# Fitting a nanobody to a Clostridium glycosyltransferase

How does a binder grip a surface that mixes opposite charges with greasy patches? That is the problem at this site on a Clostridium glycosyltransferase family 2 protein, where acidic helical residues lie beside a strand and loop carrying lysine and arginine. All structures and outcomes here are computed, and none has been tested experimentally.

Target sequence, possibly a single domain: LYMEKLVSIAIVNWNGEKYLYKCIKSLLNQNYKNIEIIVIDNDSTDNSVKIIEENFLDSIKLFRNKNTGYAD

Starting nanobody: DVQLVESGGGLVQAGGSLRVSCAASGRTISRYTIGWFRQAPGKEREFVAAINGYDGSTYYADSVKGRFTISRDSAKNTVYLQMNSLKPEDTAVYYCAAQVGYIDPYPIDVGDANYWGQGTQVTVSS

This is the structural model for those sequences.
Amino acid sequence: LYMEKLVSIAIVNWNGEKYLYKCIKSLLNQNYKNIEIIVIDNDSTDNSVKIIEENFLDSIKLFRNKNTGYAD
Amino acid sequence: DVQLVESGGGLVQAGGSLRVSCAASGRTISRYTIGWFRQAPGKEREFVAAINGYDGSTYYADSVKGRFTISRDSAKNTVYLQMNSLKPEDTAVYYCAAQVGYIDPYPIDVGDANYWGQGTQVTVSS
């Protein structure tokens, strides 16, 4: 069998509660399955982290970043 | 959700040792950063120590470095704080806290905690 290479997908999030669920869900539902999803949360004050905790905590890696001054 | 229950507090003489425990339930601690904070009467809650559930990296406040050790037992879903060479200034309510996810190289701040335990009293007599 041909072994698929790991694809790492980074999501940078700041107060994106309205979009985050659909974004992560669509990535998890892709046909290419050898992926890792990394979410970098830039000190969100909305429900972003709660959404991840409740729905995706075991499926992704969540990193919390308090220093958001340079995020694009 | 994660529930945190502290235990092991008590009265100890200066120079003594005490271990406090933080038992977590609801979720495994592997996806959280777990920390200890303390609050003395009339003072703000302050950071003591933290352990990253992902890789076991540890962080300590300067006031406790060399005296306190944070550790974990993943099988028991529990974090420990071993407190040696205790001083009267260490007297406080010790709180366990959990932050969802992994800290990018800095320890938990009070405002970053998502869950708190109810605290356990540690009293160090002169």
């Amino acid at each position: 069998l041909y072994m698929e290479k790991l694809v790492s997908i980074a999501i940078v999030n700041w107060n994106g509660e309205k979009y985050l669920y659909k974004c992560i869900k669509s990535l998890l539902n892709q046909n290419y399955k050898n992926i890792e999803i990394i979410v970098i949360d830039n000190d969100s004050t909305d429900n972003s982290v709660k959404i991840i905790e409740e729905n995706f905590l075991d499926s992704i890696k969540l990193f919390r970043n308090k220093n958001t001054g340079y995020a694009d | 959700d994660v529930q945190l229950v502290e235990s092991g507090g008590g009265l100890v003489q200066a120079g003594g040792s005490l271990r406090v425990s933080c038992a977590a339930s609801g979720r495994t601690i592997s996806r959280y950063t777990i920390g200890w904070f303390r609050q003395a009467p009339g003072k703000e809650r302050e950071f003591v120590a933290a352990i990253n559930g992902y890789d076991g990296s540890t962080y300590y406040a300067d006031s406790v470095k060399g005296r306190f050790t944070i550790s974990r037992d993943s099988a028991k879903n529990t974090v420990y704080l071993q407190m040696n060479s205790l001083k009267p200034e260490d007297t406080a309510v010790y709180y366990c806290a959990a932050q969802v996810g992994y800290i990018d190289p800095y320890p938990i701040d009070v405002g970053d905690a998502n869950y708190w335990g109810q605290g356990t009293q540690v009293t160090v007599s002169s």

Numbering is sequential along each chain, not an antibody scheme. Mutations are always in the binder, and the starting design is the first lead.

## Round 1: Y32S/Y102K

Should we expect Y32S/Y102K to change binding? Yes, the prediction is far worse. In the lead, Y32 of CDR1 hydrogen-bonds to target E53 and rests on L57, while Y102 of CDR3 covers target F63 and pairs its backbone with L62 and R64. With both rings gone, no reliable pose emerges.

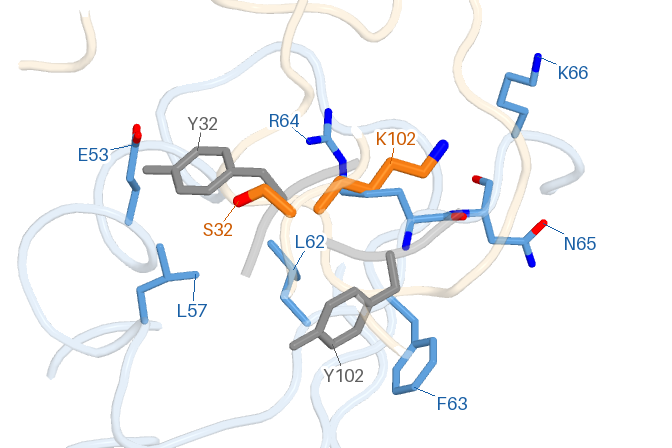
Y32S/Y102K overlaid on the earlier pose near target E53, L57 and F63, with old side chains gray, new ones orange and target residues blue. In every panel, a dashed line is a polar contact in that particular model; the description keeps to bonds found in a majority of the models.

## Round 2: Q99V/D109G

Does Q99V/D109G compromise binding? No, it is a predicted improvement and becomes the current lead. In CDR3, V99 only grazes target R64, where glutamine packed, and position 109 still just brushes K66. Binder I103 now packs on R64, but D1 loses its salt bridge to target K50 and D104 its backbone bond to R64. These contacts do not clearly explain the gain.

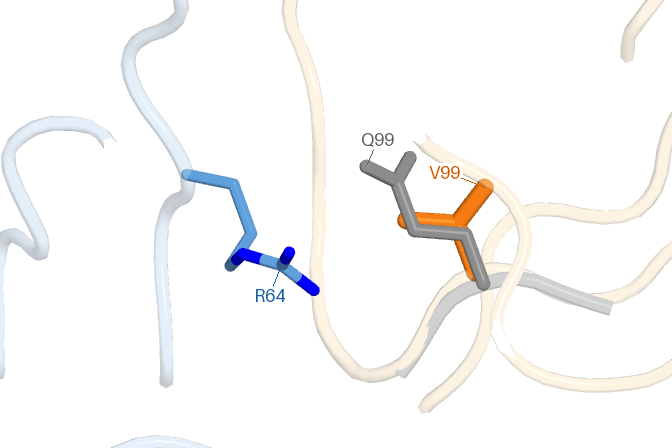
Q99V beside target R64.

## Round 3: I103D/Y115R

Which binds more strongly, I103D/Y115R or the current lead? The lead is predicted to, by far, and the variant has no dependable pose. I103 lay against target R64 and K66, and Y115 hydrogen-bonded to E53. The new charges look complementary, but may be poor substitutes for that packing.

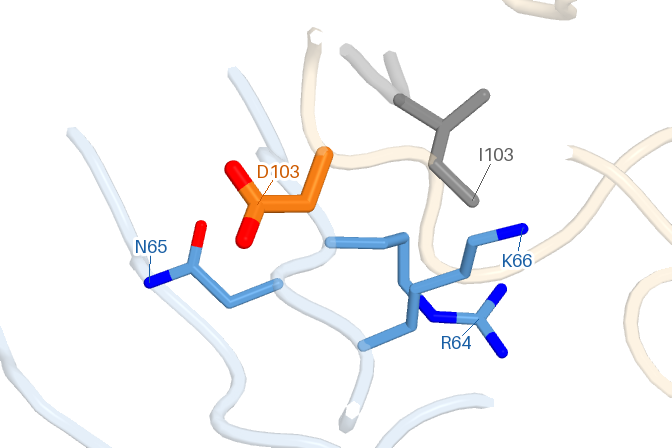
I103D overlaid on the earlier pose near target R64 and K66.

## Round 4: V99E/N114E

What does V99E/N114E do to binding? It is predicted to be about unaltered, so the lead stays. E99 forms salt bridges with target R64 and K66, and E114 turns a hydrogen bond to R64 into another. The cost of stripping water from these charges may cancel their attraction.

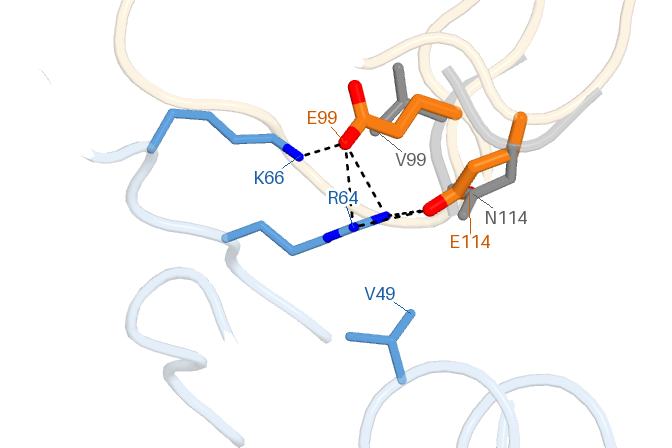
V99E/N114E with target V49, R64 and K66.

## Round 5: Y106A/P107D

If the lead acquires Y106A/P107D, which way does binding move? Upward, the prediction says, and this becomes the current lead. Position 106 has no lasting target contact either way. D107 keeps proline's backbone hydrogen bond to target K66 and adds packing there. An acid plausibly suits that lysine, though either mutation could be responsible.

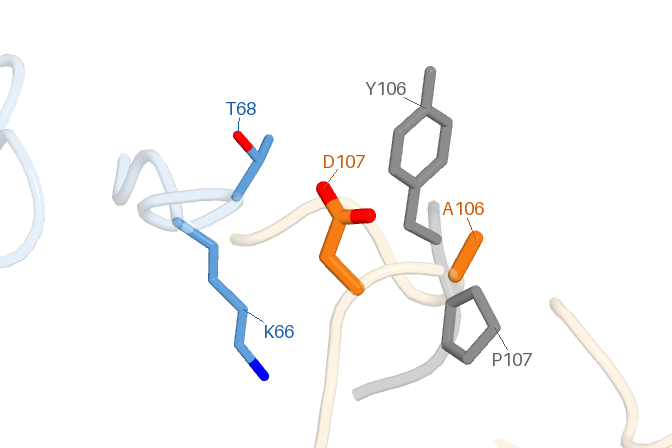
Y106A/P107D near target K66 and T68.

## Round 6: Y32F/N114F

Is Y32F/N114F affinity-enhancing, reducing or neutral? Strongly reducing, by prediction. F32 still rests on target L57 but lacks the hydroxyl that bonded to E53. F114 gives up the hydrogen bond to R64 and lies against V49, K50 and E53. Extra packing apparently cannot repay the lost polar contacts.

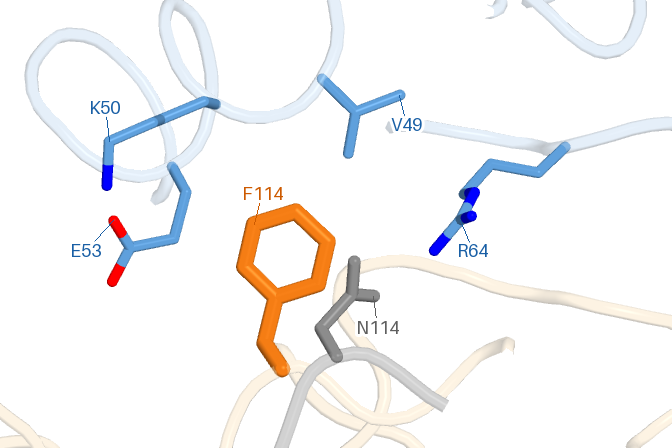
N114F among target V49, K50, E53 and R64.

## Round 7: Y32L/D112S

Will Y32L/D112S leave binding intact? No, it is expected to weaken. L32 holds neither target E53 nor L57. In CDR3, S112 removes a charge that sat close to the target's acidic D43, but also sacrifices a salt bridge to K66.

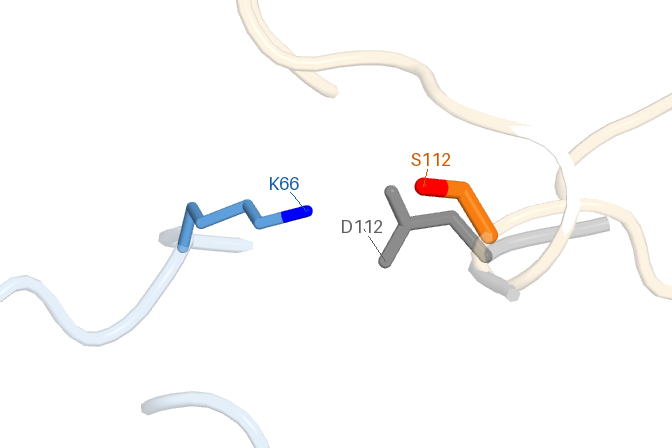
D112S beside target K66.

## Round 8: Y54F/D107E

Does Y54F/D107E compromise binding? No, it roughly matches the lead in prediction, without replacing it. F54 in CDR2 packs on target K61 and F63 as tyrosine did, and E107 preserves the contacts with K66. The hydroxyl and the acid's exact length both seem dispensable.

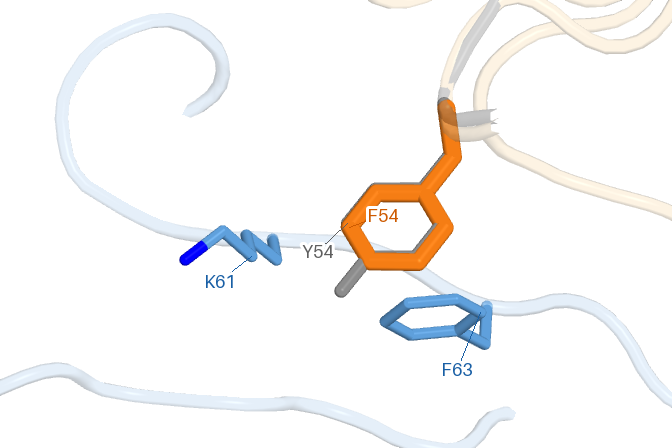
Y54F against target K61 and F63.

## Round 9: D107A/N114L

How does D107A/N114L rank against the current lead? Its predicted binding is much weaker. A107 still touches target K66 but loses the backbone hydrogen bond, and L114 trades its bond to R64 for packing on E53. Both replacements at 114 that cannot hydrogen-bond have fared badly, whereas glutamate was tolerated.

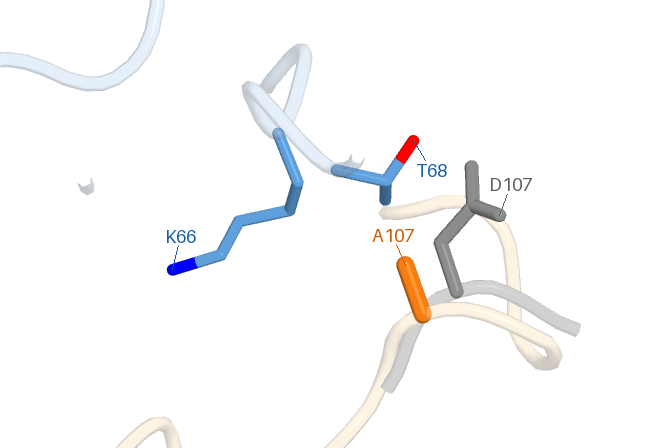
D107A near target K66 and T68.

## Round 10: Y54L/I103P

What follows from Y54L/I103P? Greatly reduced binding is predicted, with no trustworthy pose. Leucine removes the flat ring lying on target K61 and F63. Proline replaces the side chain resting on R64 and may distort CDR3 right beside its backbone pairing with the target.

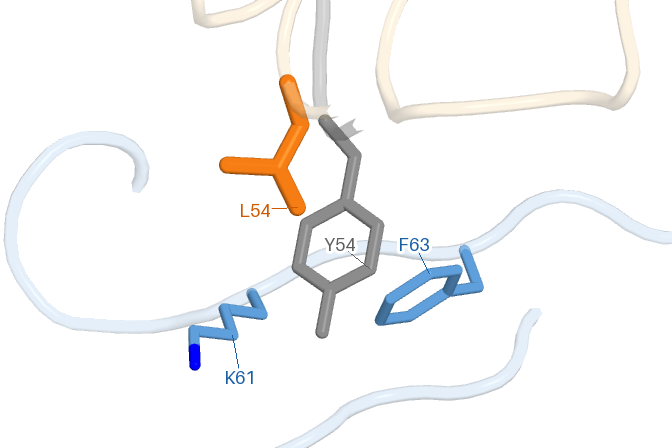
Y54L overlaid on the earlier pose near target K61 and F63.

## Round 11: R31L/Y115H

Where would R31L/Y115H send binding? Probably nowhere: the prediction is flat, and the lead stays. In CDR1, L31 keeps contact with target L57 but loses arginine's hydrogen bonds to the backbone of L57, D58 and I60, suggesting they are not essential. H115 both packs on and hydrogen-bonds to E53, as tyrosine did.

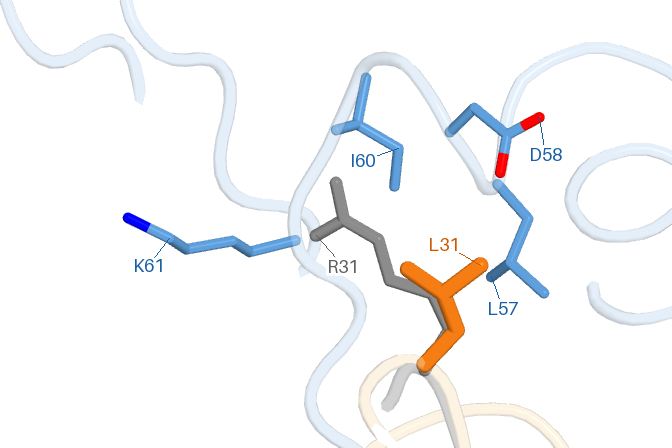
R31L near target L57, D58 and I60.

## Round 12: V99G/G101P

How should we classify V99G/G101P? As sharply affinity-reducing in the model, which finds no convincing pose. V99 and G101 only skimmed target R64 and L62, respectively. However, they flank V100, whose backbone bonds to R64, so altered loop shape is a plausible cause.

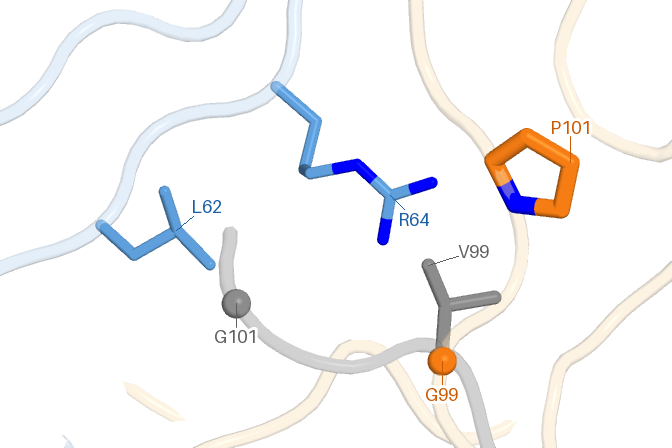
V99G/G101P overlaid on the earlier pose near target L62 and R64.

## Round 13: Y32R/D104N

Should Y32R/D104N change binding? Yes, much for the worse, by prediction. R32 forms a salt bridge with target E53 and still packs on L57, while N104 gains a faint touch on R64. Elsewhere, binder Y54 slips off F63 and R31 loses its bond to D58. An attractive charge pair evidently does not guarantee a better interface.

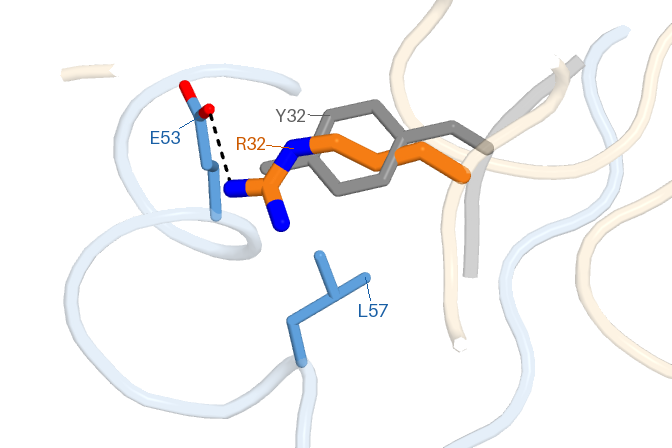
Y32R with target E53 and L57.

## Round 14: Y32I/D107Q

Does Y32I/D107Q compromise binding? Yes, it is predicted to. I32 loses the bond to target E53 and scarcely reaches L57. Q107 retains the contacts with K66, which points toward position 32, although the missing negative charge could also matter.

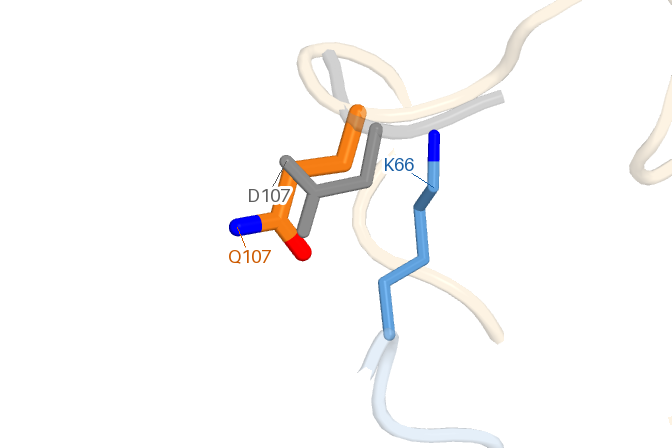
D107Q beside target K66.

## Round 15: G109S/Y115L

Which is stronger, G109S/Y115L or the current lead? The model favors the lead. S109 loses only a glancing contact with target K66, but L115 lets go of E53 entirely. Since histidine was tolerated and the arginine variant lost, a hydrogen-bonding ring seems to suit position 115.

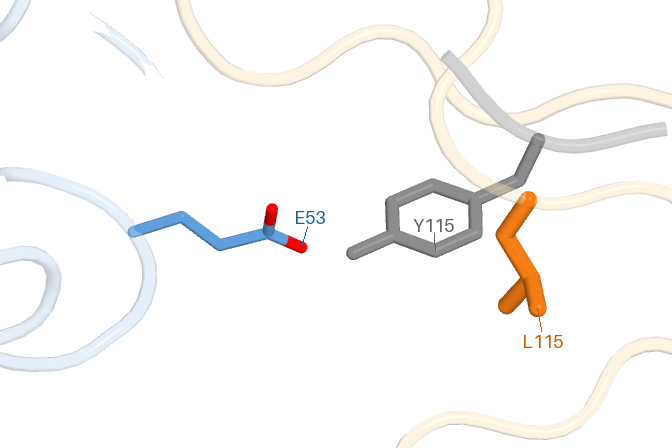
Y115L near target E53.

## Round 16: Y32N/I103G

What is the consequence of Y32N/I103G? Predicted binding falls steeply. N32 no longer bonds to target E53 and hardly meets L57, while glycine leaves R64 with little to rest on. A new salt bridge from binder R31 to target D58 does not rescue the variant.

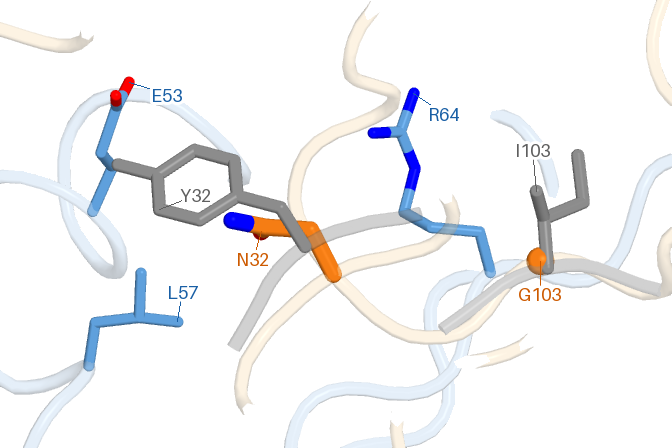
Y32N/I103G with target E53, L57 and R64.

## Round 17: R31N/G101F

Which way does R31N/G101F move binding? Far downward, in the prediction. N31 keeps only a slight contact with target D58. F101 packs on V49, L62 and R64, but neighboring V100 loses its hold on V49 and its backbone bond to R64. The added bulk may displace the loop.

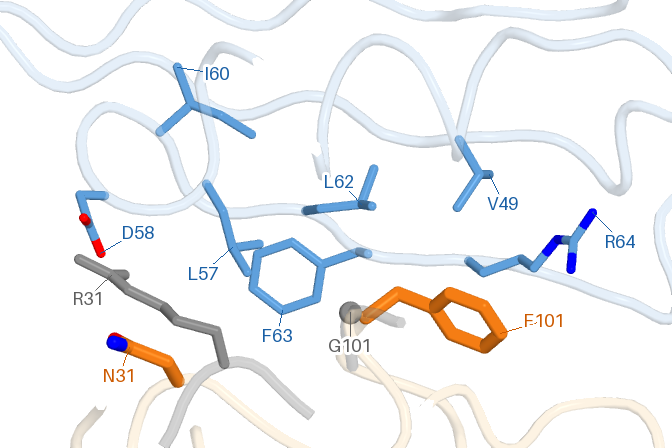
R31N/G101F among target V49, L57, D58, L62 and R64.

## Round 18: Y102V/G109L

Is Y102V/G109L enhancing, reducing or neutral? It is predicted to reduce affinity. V102 keeps the backbone pairing with target L62 and R64 and still touches F63, but no longer reaches K61. L109 makes no lasting contact. The smaller footprint at 102 may matter, as may losing glycine's flexibility.

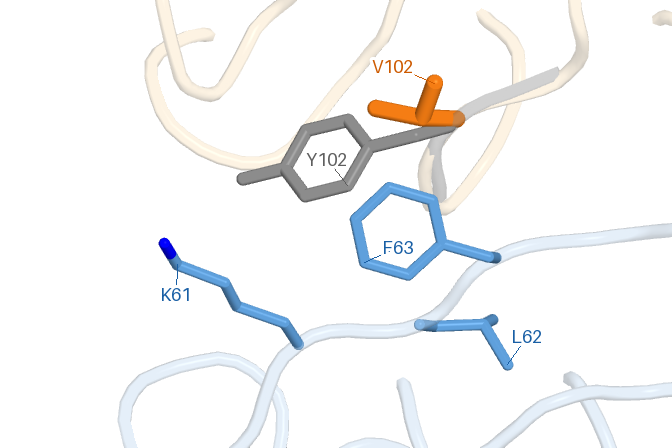
Y102V against target K61, L62 and F63.

## What this target wants

The best design is the round 5 lead, carrying Q99V/Y106A/P107D/D109G. It is predicted to bind far better than the start, with a moderately confident interface.

Final sequence: DVQLVESGGGLVQAGGSLRVSCAASGRTISRYTIGWFRQAPGKEREFVAAINGYDGSTYYADSVKGRFTISRDSAKNTVYLQMNSLKPEDTAVYYCAAVVGYIDPADIGVGDANYWGQGTQVTVSS

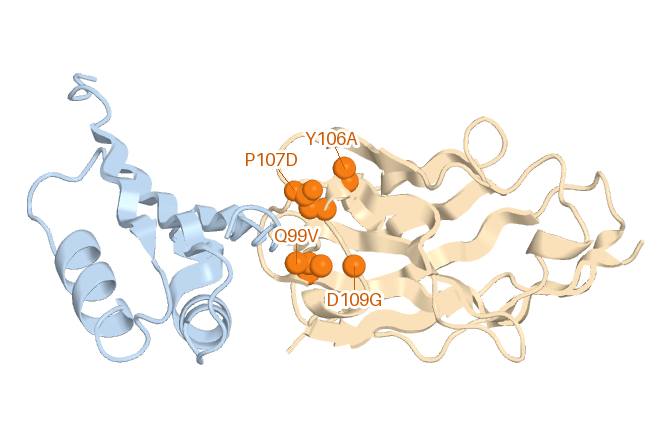
The final complex, with the target pale blue, the binder pale orange and side chains changed from the start as orange spheres.

Because mutations came in pairs, preferences at single positions are inferences. Against the target's helical face, the predictions favor binder Y32, which bonds to E53 while covering L57; every variant replacing it lost ground. They also favor a hydrogen-bonding ring, tyrosine or histidine, at 115, and arginine or leucine at 31.

Along the target strand, they favor backbone pairing through binder V100 and Y102, with glycine between them, and aromatic rings at 54 and 102 over target K61 and F63. Target R64 appears best served by I103 and a polar partner at 114, and target K66 by acids at 107 and 112.

The predictions discourage proline at 101 or 103, bulk at 101, greasy residues at 114, and trading close-fitting side chains for charges merely because a salt bridge looks possible.